The target is an AMIN domain-containing protein from the Bacteroidota/Chlorobiota group: MTISAPWRHSWFHSVVALALWASTVGLAGCSGPASALRGGVADILMEEATNGLLIRLVGAGGNRESVSVIRSPRNWLLVTINDADVDLSRIRTLKPAGRVTKVDITLFETAVQVGFRFSEPISSFEIVEDRPRNDLLVSVFLGSQ

The starting design is a 63-residue minibinder: MSEEERKQLRKEFQEDLPKFEALLKDKDKGAAKKFFQKLYDKYGKKDPEIFQEFMQKYYDKLF

Folding the sequences together gives this model.
């Protein structure tokens, strides 16, 4: 067995021409969300996991005390974000996908609540900080209790 | 908040619950949802435990 495997020389696919085209589109979208400055929530993402779902609160790494998570009957998980900036234009793009059958957003005077209804029972959940990305994670475990 | 203030707040919340339940019974979900939001704004910041119990009981009936 030899270690002389040349590194992957196949990545010089010519992206330059397409990049120039994409550059003009990128210039049109230069204003991004700024809600992460004070520990706000810039976006909410759903990432599939082996035994459930990972809900990522983008930019919320320092806001664990502002976030509460509770379960409600009929497989609802309620994520409430208190006293923090929330980019509603991004969060309103959340749609049901996979094991999440319904997503609902409720606005309060000083809070935003996002409900996630699952197709199966929630066995447990935990809230974890992703410090390198400054995100907050809600790890949801689905299936038999 | 003092223990007496917390007891008074819970009493006021219990007095508001029948009004909310009447809206649910009339199947006016729009009005019930607005009343739910008012209950959160009135009680939820002062005593989060009241609103946790409320959400655990009624959320699925609104959505």
């Amino acid at each position: 067995m030899t270690i002389s495997a040349p590194w992957r020389h196949s990545w010089f696919h010519s992206v330059v021409a397409l990049a120039l085209w994409a550059s003009t589109v990128g210039l049109a979208g230069c204003s991004g969300p700024a809600s992460a400055l004070r520990g706000g929530v810039a976006d909410i993402l759903m990432e599939e996991a082996t035994n459930g779902l990972l809900i990522r609160l983008v930019g919320a790494g320092g806001n664990r005390e502002s976030v509460s998570v509770i379960r409600s009957p009929r497989n609802w998980l309620l994520v409430t974000i208190n006293d923090a900036d929330v980019d509603l234009s991004r969060i309103r793009t959340l749609k049901p996908a996979g094991r999440v059958t319904k997503v609902d957003i409720t606005l309060f005077e000083t809070a935003v609540q996002v409900g996630f209804r699952f197709s199966e029972p929630i066995s447990s959940f935990e809230i974890v900080e992703d410090r390198p990305r400054n995100d907050l994670l809600v790890s949801v475990f689905l299936g038999s209790q | 908040m003092s223990e007496e203030e917390r007891k008074q707040l819970r009493k006021e919340f219990q007095e508001d619950l029948p009004k909310f339940e009447a809206l649910l019974k009339d199947k006016d979900k729009g009005a019930a949802k607005k009343f739910f939001q008012k209950l959160y704004d009135k009680y939820g910041k002062k005593d989060p435990e009241i609103f946790q119990e409320f959400m655990q009981k009624y959320y699925d009936k609104l959505f």

The site is a face of target strands carrying I70, W76, L78, D104, T106 and Q113, bordered by loop residues including R74, F108 and E109. Below, residues numbered up to 63 are the binder's and higher ones the target's. All structures and binding effects are predictions, not measurements, and may be mistaken.

The starting design has no reliable docked position. Each variant is built on and compared with the best design so far, the template.

## Variant 1

F36Y+Q56A gives a large predicted gain, and the binder now docks convincingly. Y36, in helix 2, lies against T106 and F108 and hydrogen bonds to Q113, which phenylalanine's ring cannot do. Loop residue A56 only grazes the stretch from I70 to P73. The added hydroxyl and the smaller side chain could both help. This becomes the template.

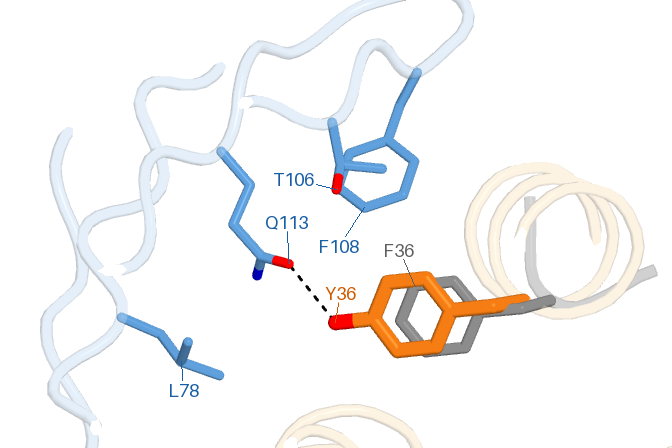
F36Y near target T106, F108 and Q113, with the old side chain gray, the new one orange and target residues blue. In every panel, a dashed line is a polar contact in that particular model; the description keeps to bonds found in a majority of the models.

## Variant 2

With Y36W+Q37R+D41K, computed binding falls sharply and no credible complex forms. In the template, Q37 rests on T106 and F108 and hydrogen bonds to the L107 backbone, while D41 bonds to the E109 backbone. Bulkier residues may not fit this close approach of helix 2.

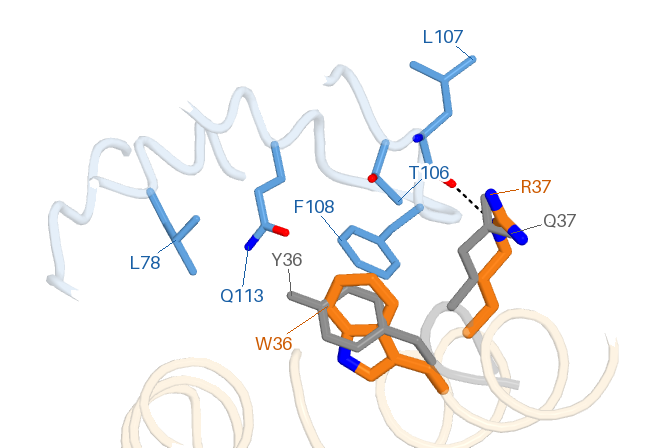
Q37R and Y36W near target T106, L107, F108 and Q113.

## Variant 3

K33R+Y36F+D41G is strongly disfavored by the calculation, and docking becomes uncertain. K33 had formed a salt bridge with D104. Arginine keeps that charge, but F36 lacks the hydroxyl for Q113, and glycine tends to destabilize helices. Any of them could be responsible.

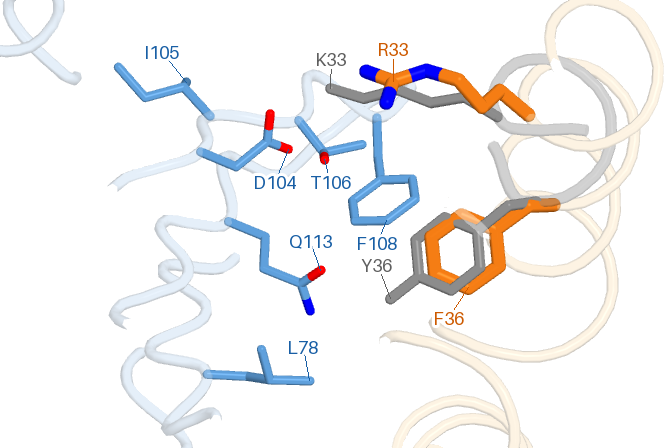
Y36F and K33R near target D104, T106, F108 and Q113.

## Variant 4

Q37T+D60L brings a large predicted loss, with no dependable placement. Leucine cannot replace the salt bridge from loop residue D60 to R74, and threonine is probably too short to reach the L107 backbone as Q37 does.

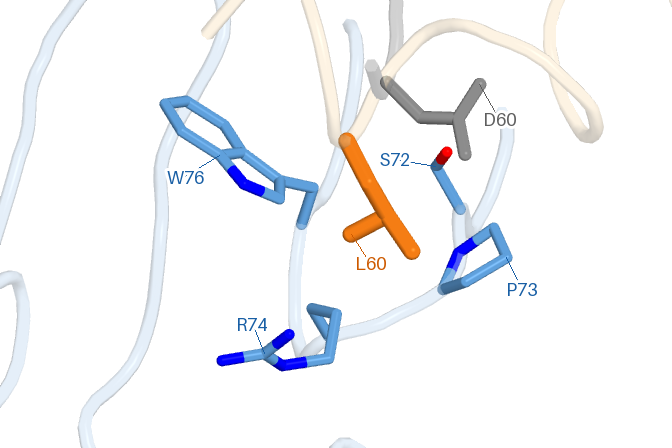
D60L near target S72, P73, R74 and W76.

## Variant 5

With Y40F+K45W, the modelled interface deteriorates, though the binder stays docked. F40 keeps tyrosine's contact with F108 and A111 and adds T80, but loses the hydrogen bond to N82. W45 makes no lasting contact where lysine brushed T110. The missing hydroxyl is a plausible cause, though untested alone.

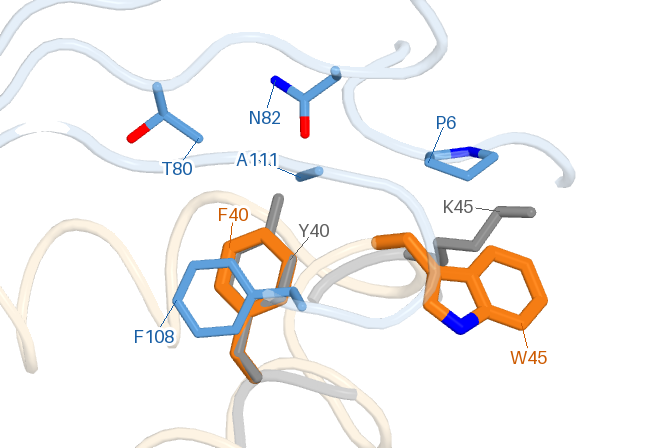
Y40F and K45W near target T80, N82, F108 and A111, with the old binder superimposed on the new pose.

## Variant 6

K33R+Y36E+A56L sends computed binding far down and leaves the pose unresolved. Glutamate replaces the ring lying on T106 and F108 with a charge, and leucine may crowd the target near S72.

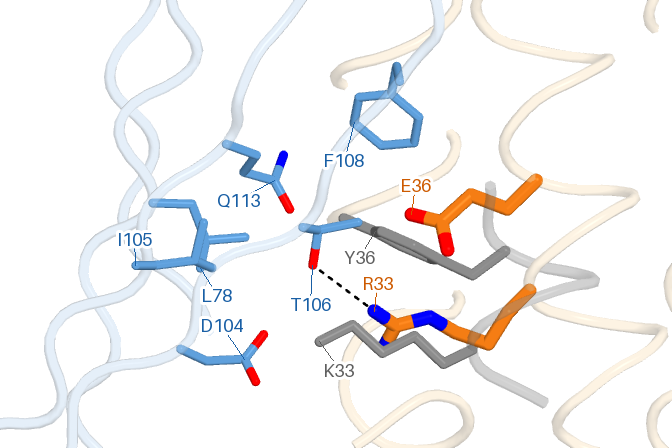
Y36E and K33R near target D104, T106, F108 and Q113.

## Variant 7

K33Y+M55W+F63M comes out as a predicted loss. Y33 hydrogen bonds to T106 but gives up the D104 salt bridge. W55, in helix 3, keeps methionine's contacts with I70 and L78 and reaches Q113, while M63 stays against W76 and D104. K45 gains a salt bridge to D83, but Q37, Y40 and Y59 each lose some packing, which may outweigh the additions.

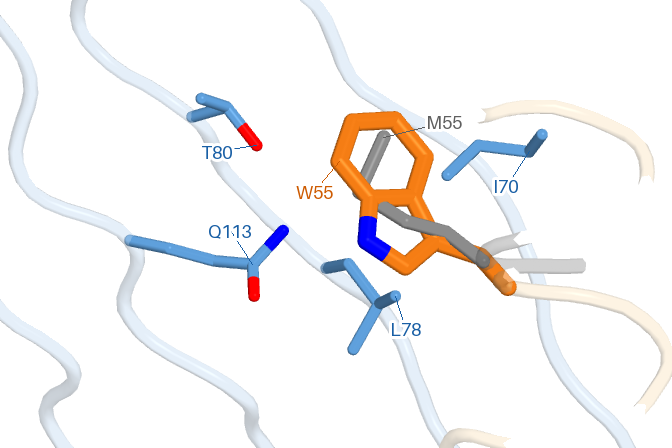
M55W near target I70, L78, T80 and Q113.

## Variant 8

The modelled interface deteriorates greatly with A56P+F63Y. P56 sits against I70 and S72 and takes over M55's backbone hydrogen bond to S72. Y63 bonds to T106 but leaves K102. Elsewhere, K33 loses packing on T106, and Y59 on S72. These exchanges do not readily explain so large a drop.

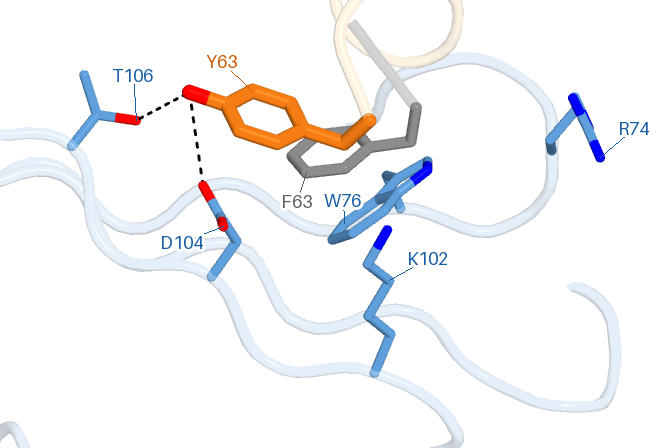
F63Y near target W76, K102, D104 and T106.

## Variant 9

Y40V+Q52L is heavily disfavored by the calculation, and the binder finds no clear position. Valine is too short to span F108 and N82 as tyrosine does. Leucine might seem suited to I70, which Q52 touches from helix 3, but its own effect cannot be separated.

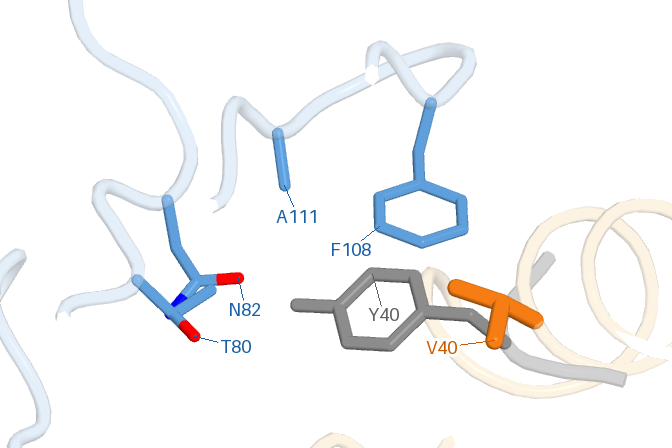
Y40V near target T80, N82, F108 and A111.

## Variant 10

For Q37L+D41Y+Q52A, the predicted loss is large and the docking unreliable. Leucine cannot make Q37's hydrogen bond to L107, tyrosine adds bulk beside E109, and alanine offers I70 less surface.

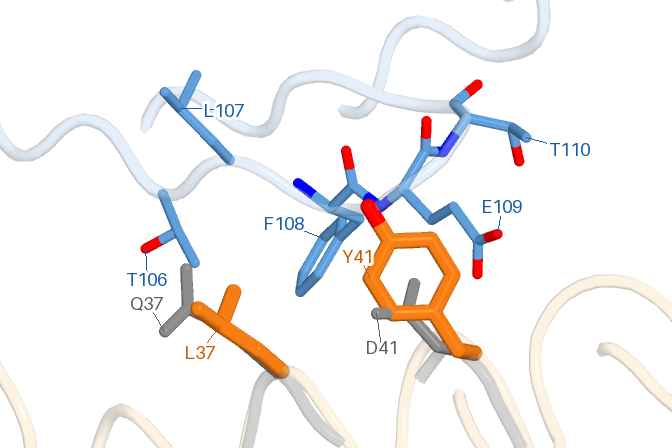
Q37L and D41Y near target L107, F108 and E109, with the variant superimposed on the template's pose.

## Variant 11

With L17F+D41N+Y58F, computed binding goes up. Positions 17 and 58 make no persistent target contact before or after. N41 keeps aspartate's packing on E109 and its bond to that backbone, without setting one negative charge beside another. That relief is the likeliest explanation, though the other substitutions could act indirectly.

The binder also shifts. K45 now pairs with D83 and bonds to T110, F51 meets I70, and D60 pairs with R117 instead of R74. The contacts of Y40 with A111, and of M55 and Y59 with S72, are lost. This is the new template.

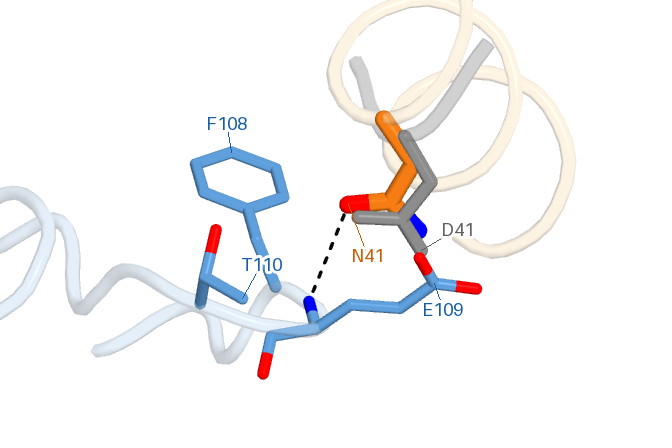
D41N near target F108, E109 and T110.

## Variant 12

P18A+Y59H+D60S produces a large predicted loss. Position 18 stays off the interface. H59 retains contact with W76 and L78 but loses tyrosine's reach to G115 and its hydrogen bond to D104. S60 gives up the R117 salt bridge and the bond to W76, touching P73 and R74 instead. The binder moves, and K33 parts from D104, so weaker anchoring in this loop may affect helix 2 too.

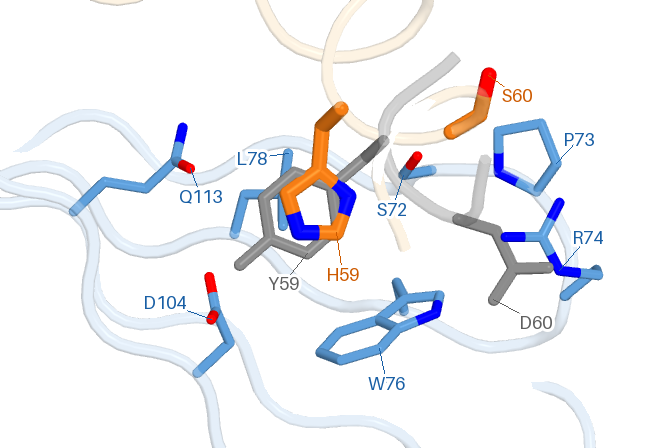
Y59H and D60S near target R74, W76, L78 and D104.

## Variant 13

Computed binding drops steeply with Y40L+Q52R+F63P, and no trustworthy pose remains. Leucine cannot bond to N82, arginine puts a charge near I70, and proline removes the ring that lay on W76, K102 and D104.

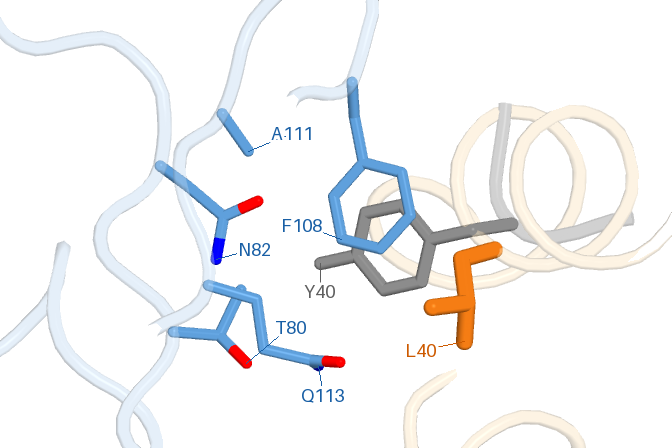
Y40L near target T80, N82 and F108, with the variant superimposed on the template's pose.

## Variant 14

The calculation strongly disfavors Q37R+Y59H, which has no settled binding mode. Arginine may be too long for Q37's place by the L107 backbone, and histidine too short to reach D104.

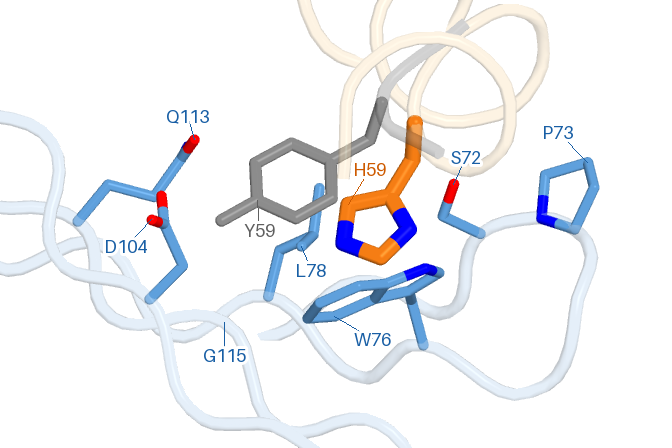
Y59H near target W76, L78, D104 and G115, with the variant superimposed on the template's pose.

## Variant 15

Q52E+Y59H gives a large predicted loss, again without convincing docking. Glutamate keeps glutamine's shape but brings a charge to I70. H59 has now accompanied large losses with different partners, which suggests, without proving, that tyrosine matters here.

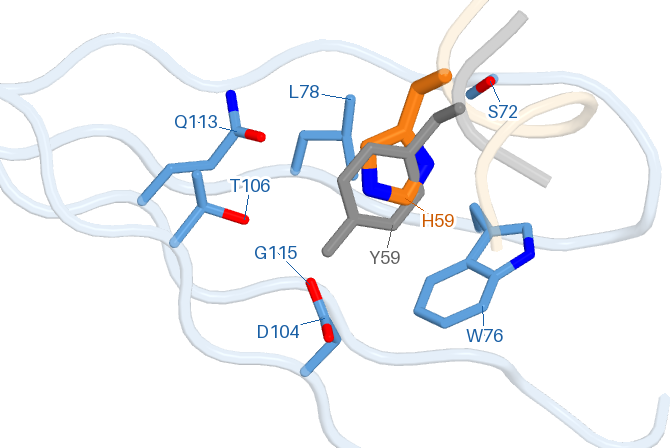
Y59H near target W76, L78, D104 and G115.

## Variant 16

With Y40A+F51Q+Q52Y, the modelled interface deteriorates badly and the binder's position is undefined. Alanine removes the ring on F108 and the bond to N82, while the other substitutions rearrange the cover over I70.

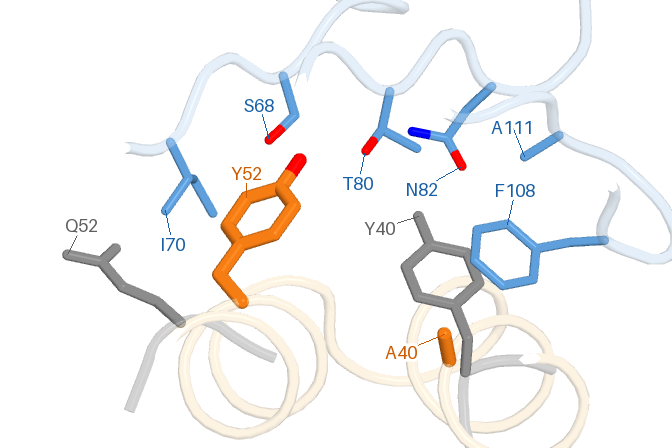
Q52Y and Y40A near target I70, N82 and F108, with the variant superimposed on the template's pose.

## Variant 17

Y36W+Q37L+Y59R lowers computed binding greatly, leaving no credible pose. The side chains that bonded to Q113, L107 and D104 are all replaced. Arginine could pair with D104 in principle, but probably fits W76 and L78 less well than a ring.

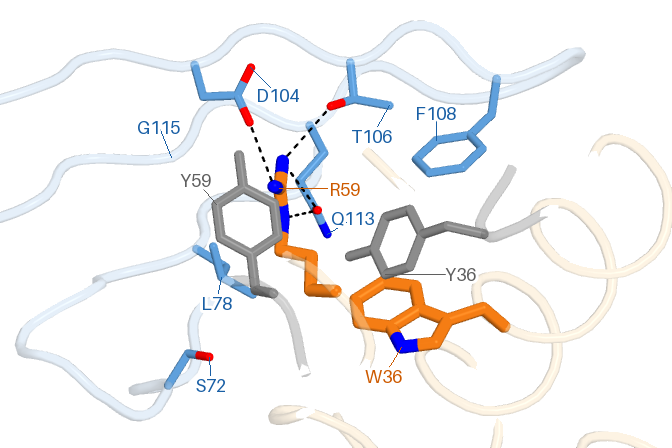
Y59R and Y36W near target L78, D104, F108 and Q113.

## What this target wants

The best design is variant 11, carrying L17F+F36Y+D41N+Q56A+Y58F. Its interface is confidently modelled, and its predicted binding is far better than the start's: MSEEERKQLRKEFQEDFPKFEALLKDKDKGAAKKFYQKLYNKYGKKDPEIFQEFMAKFYDKLF

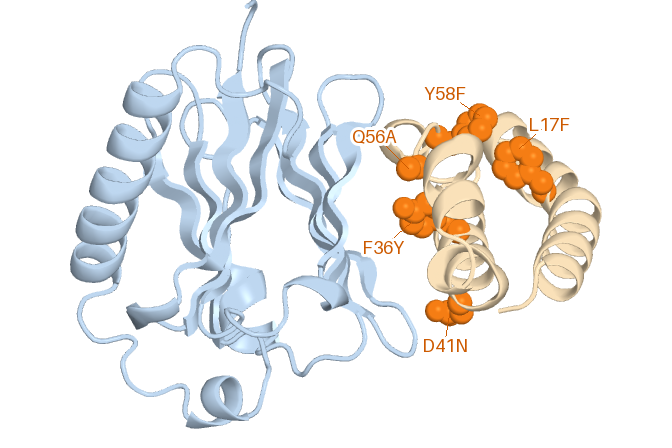
The final complex, with the target pale blue, the binder pale orange and side chains changed from the start as orange spheres.

The predictions favor tyrosines that both pack and hydrogen bond: Y36 on T106 and F108 with a bond to Q113, Y40 on F108 with a bond to N82, and Y59 on W76 and L78 with a bond to D104. They also favor neutral amides at 37 and 41, facing the target backbone at L107 and E109.

Around these, the preferred design has complementary charges: K33 for D104, K45 for D83 and D60 for R117. F51 and Q52 cover I70, a small A56 sits by S72, and F63 lies on W76.

The calculations argue against replacing those tyrosines, breaking the salt bridges, putting an acid beside E109, or adding bulk at 37, 41 or 56. Since every variant combines substitutions, each preference for a single position remains an inference.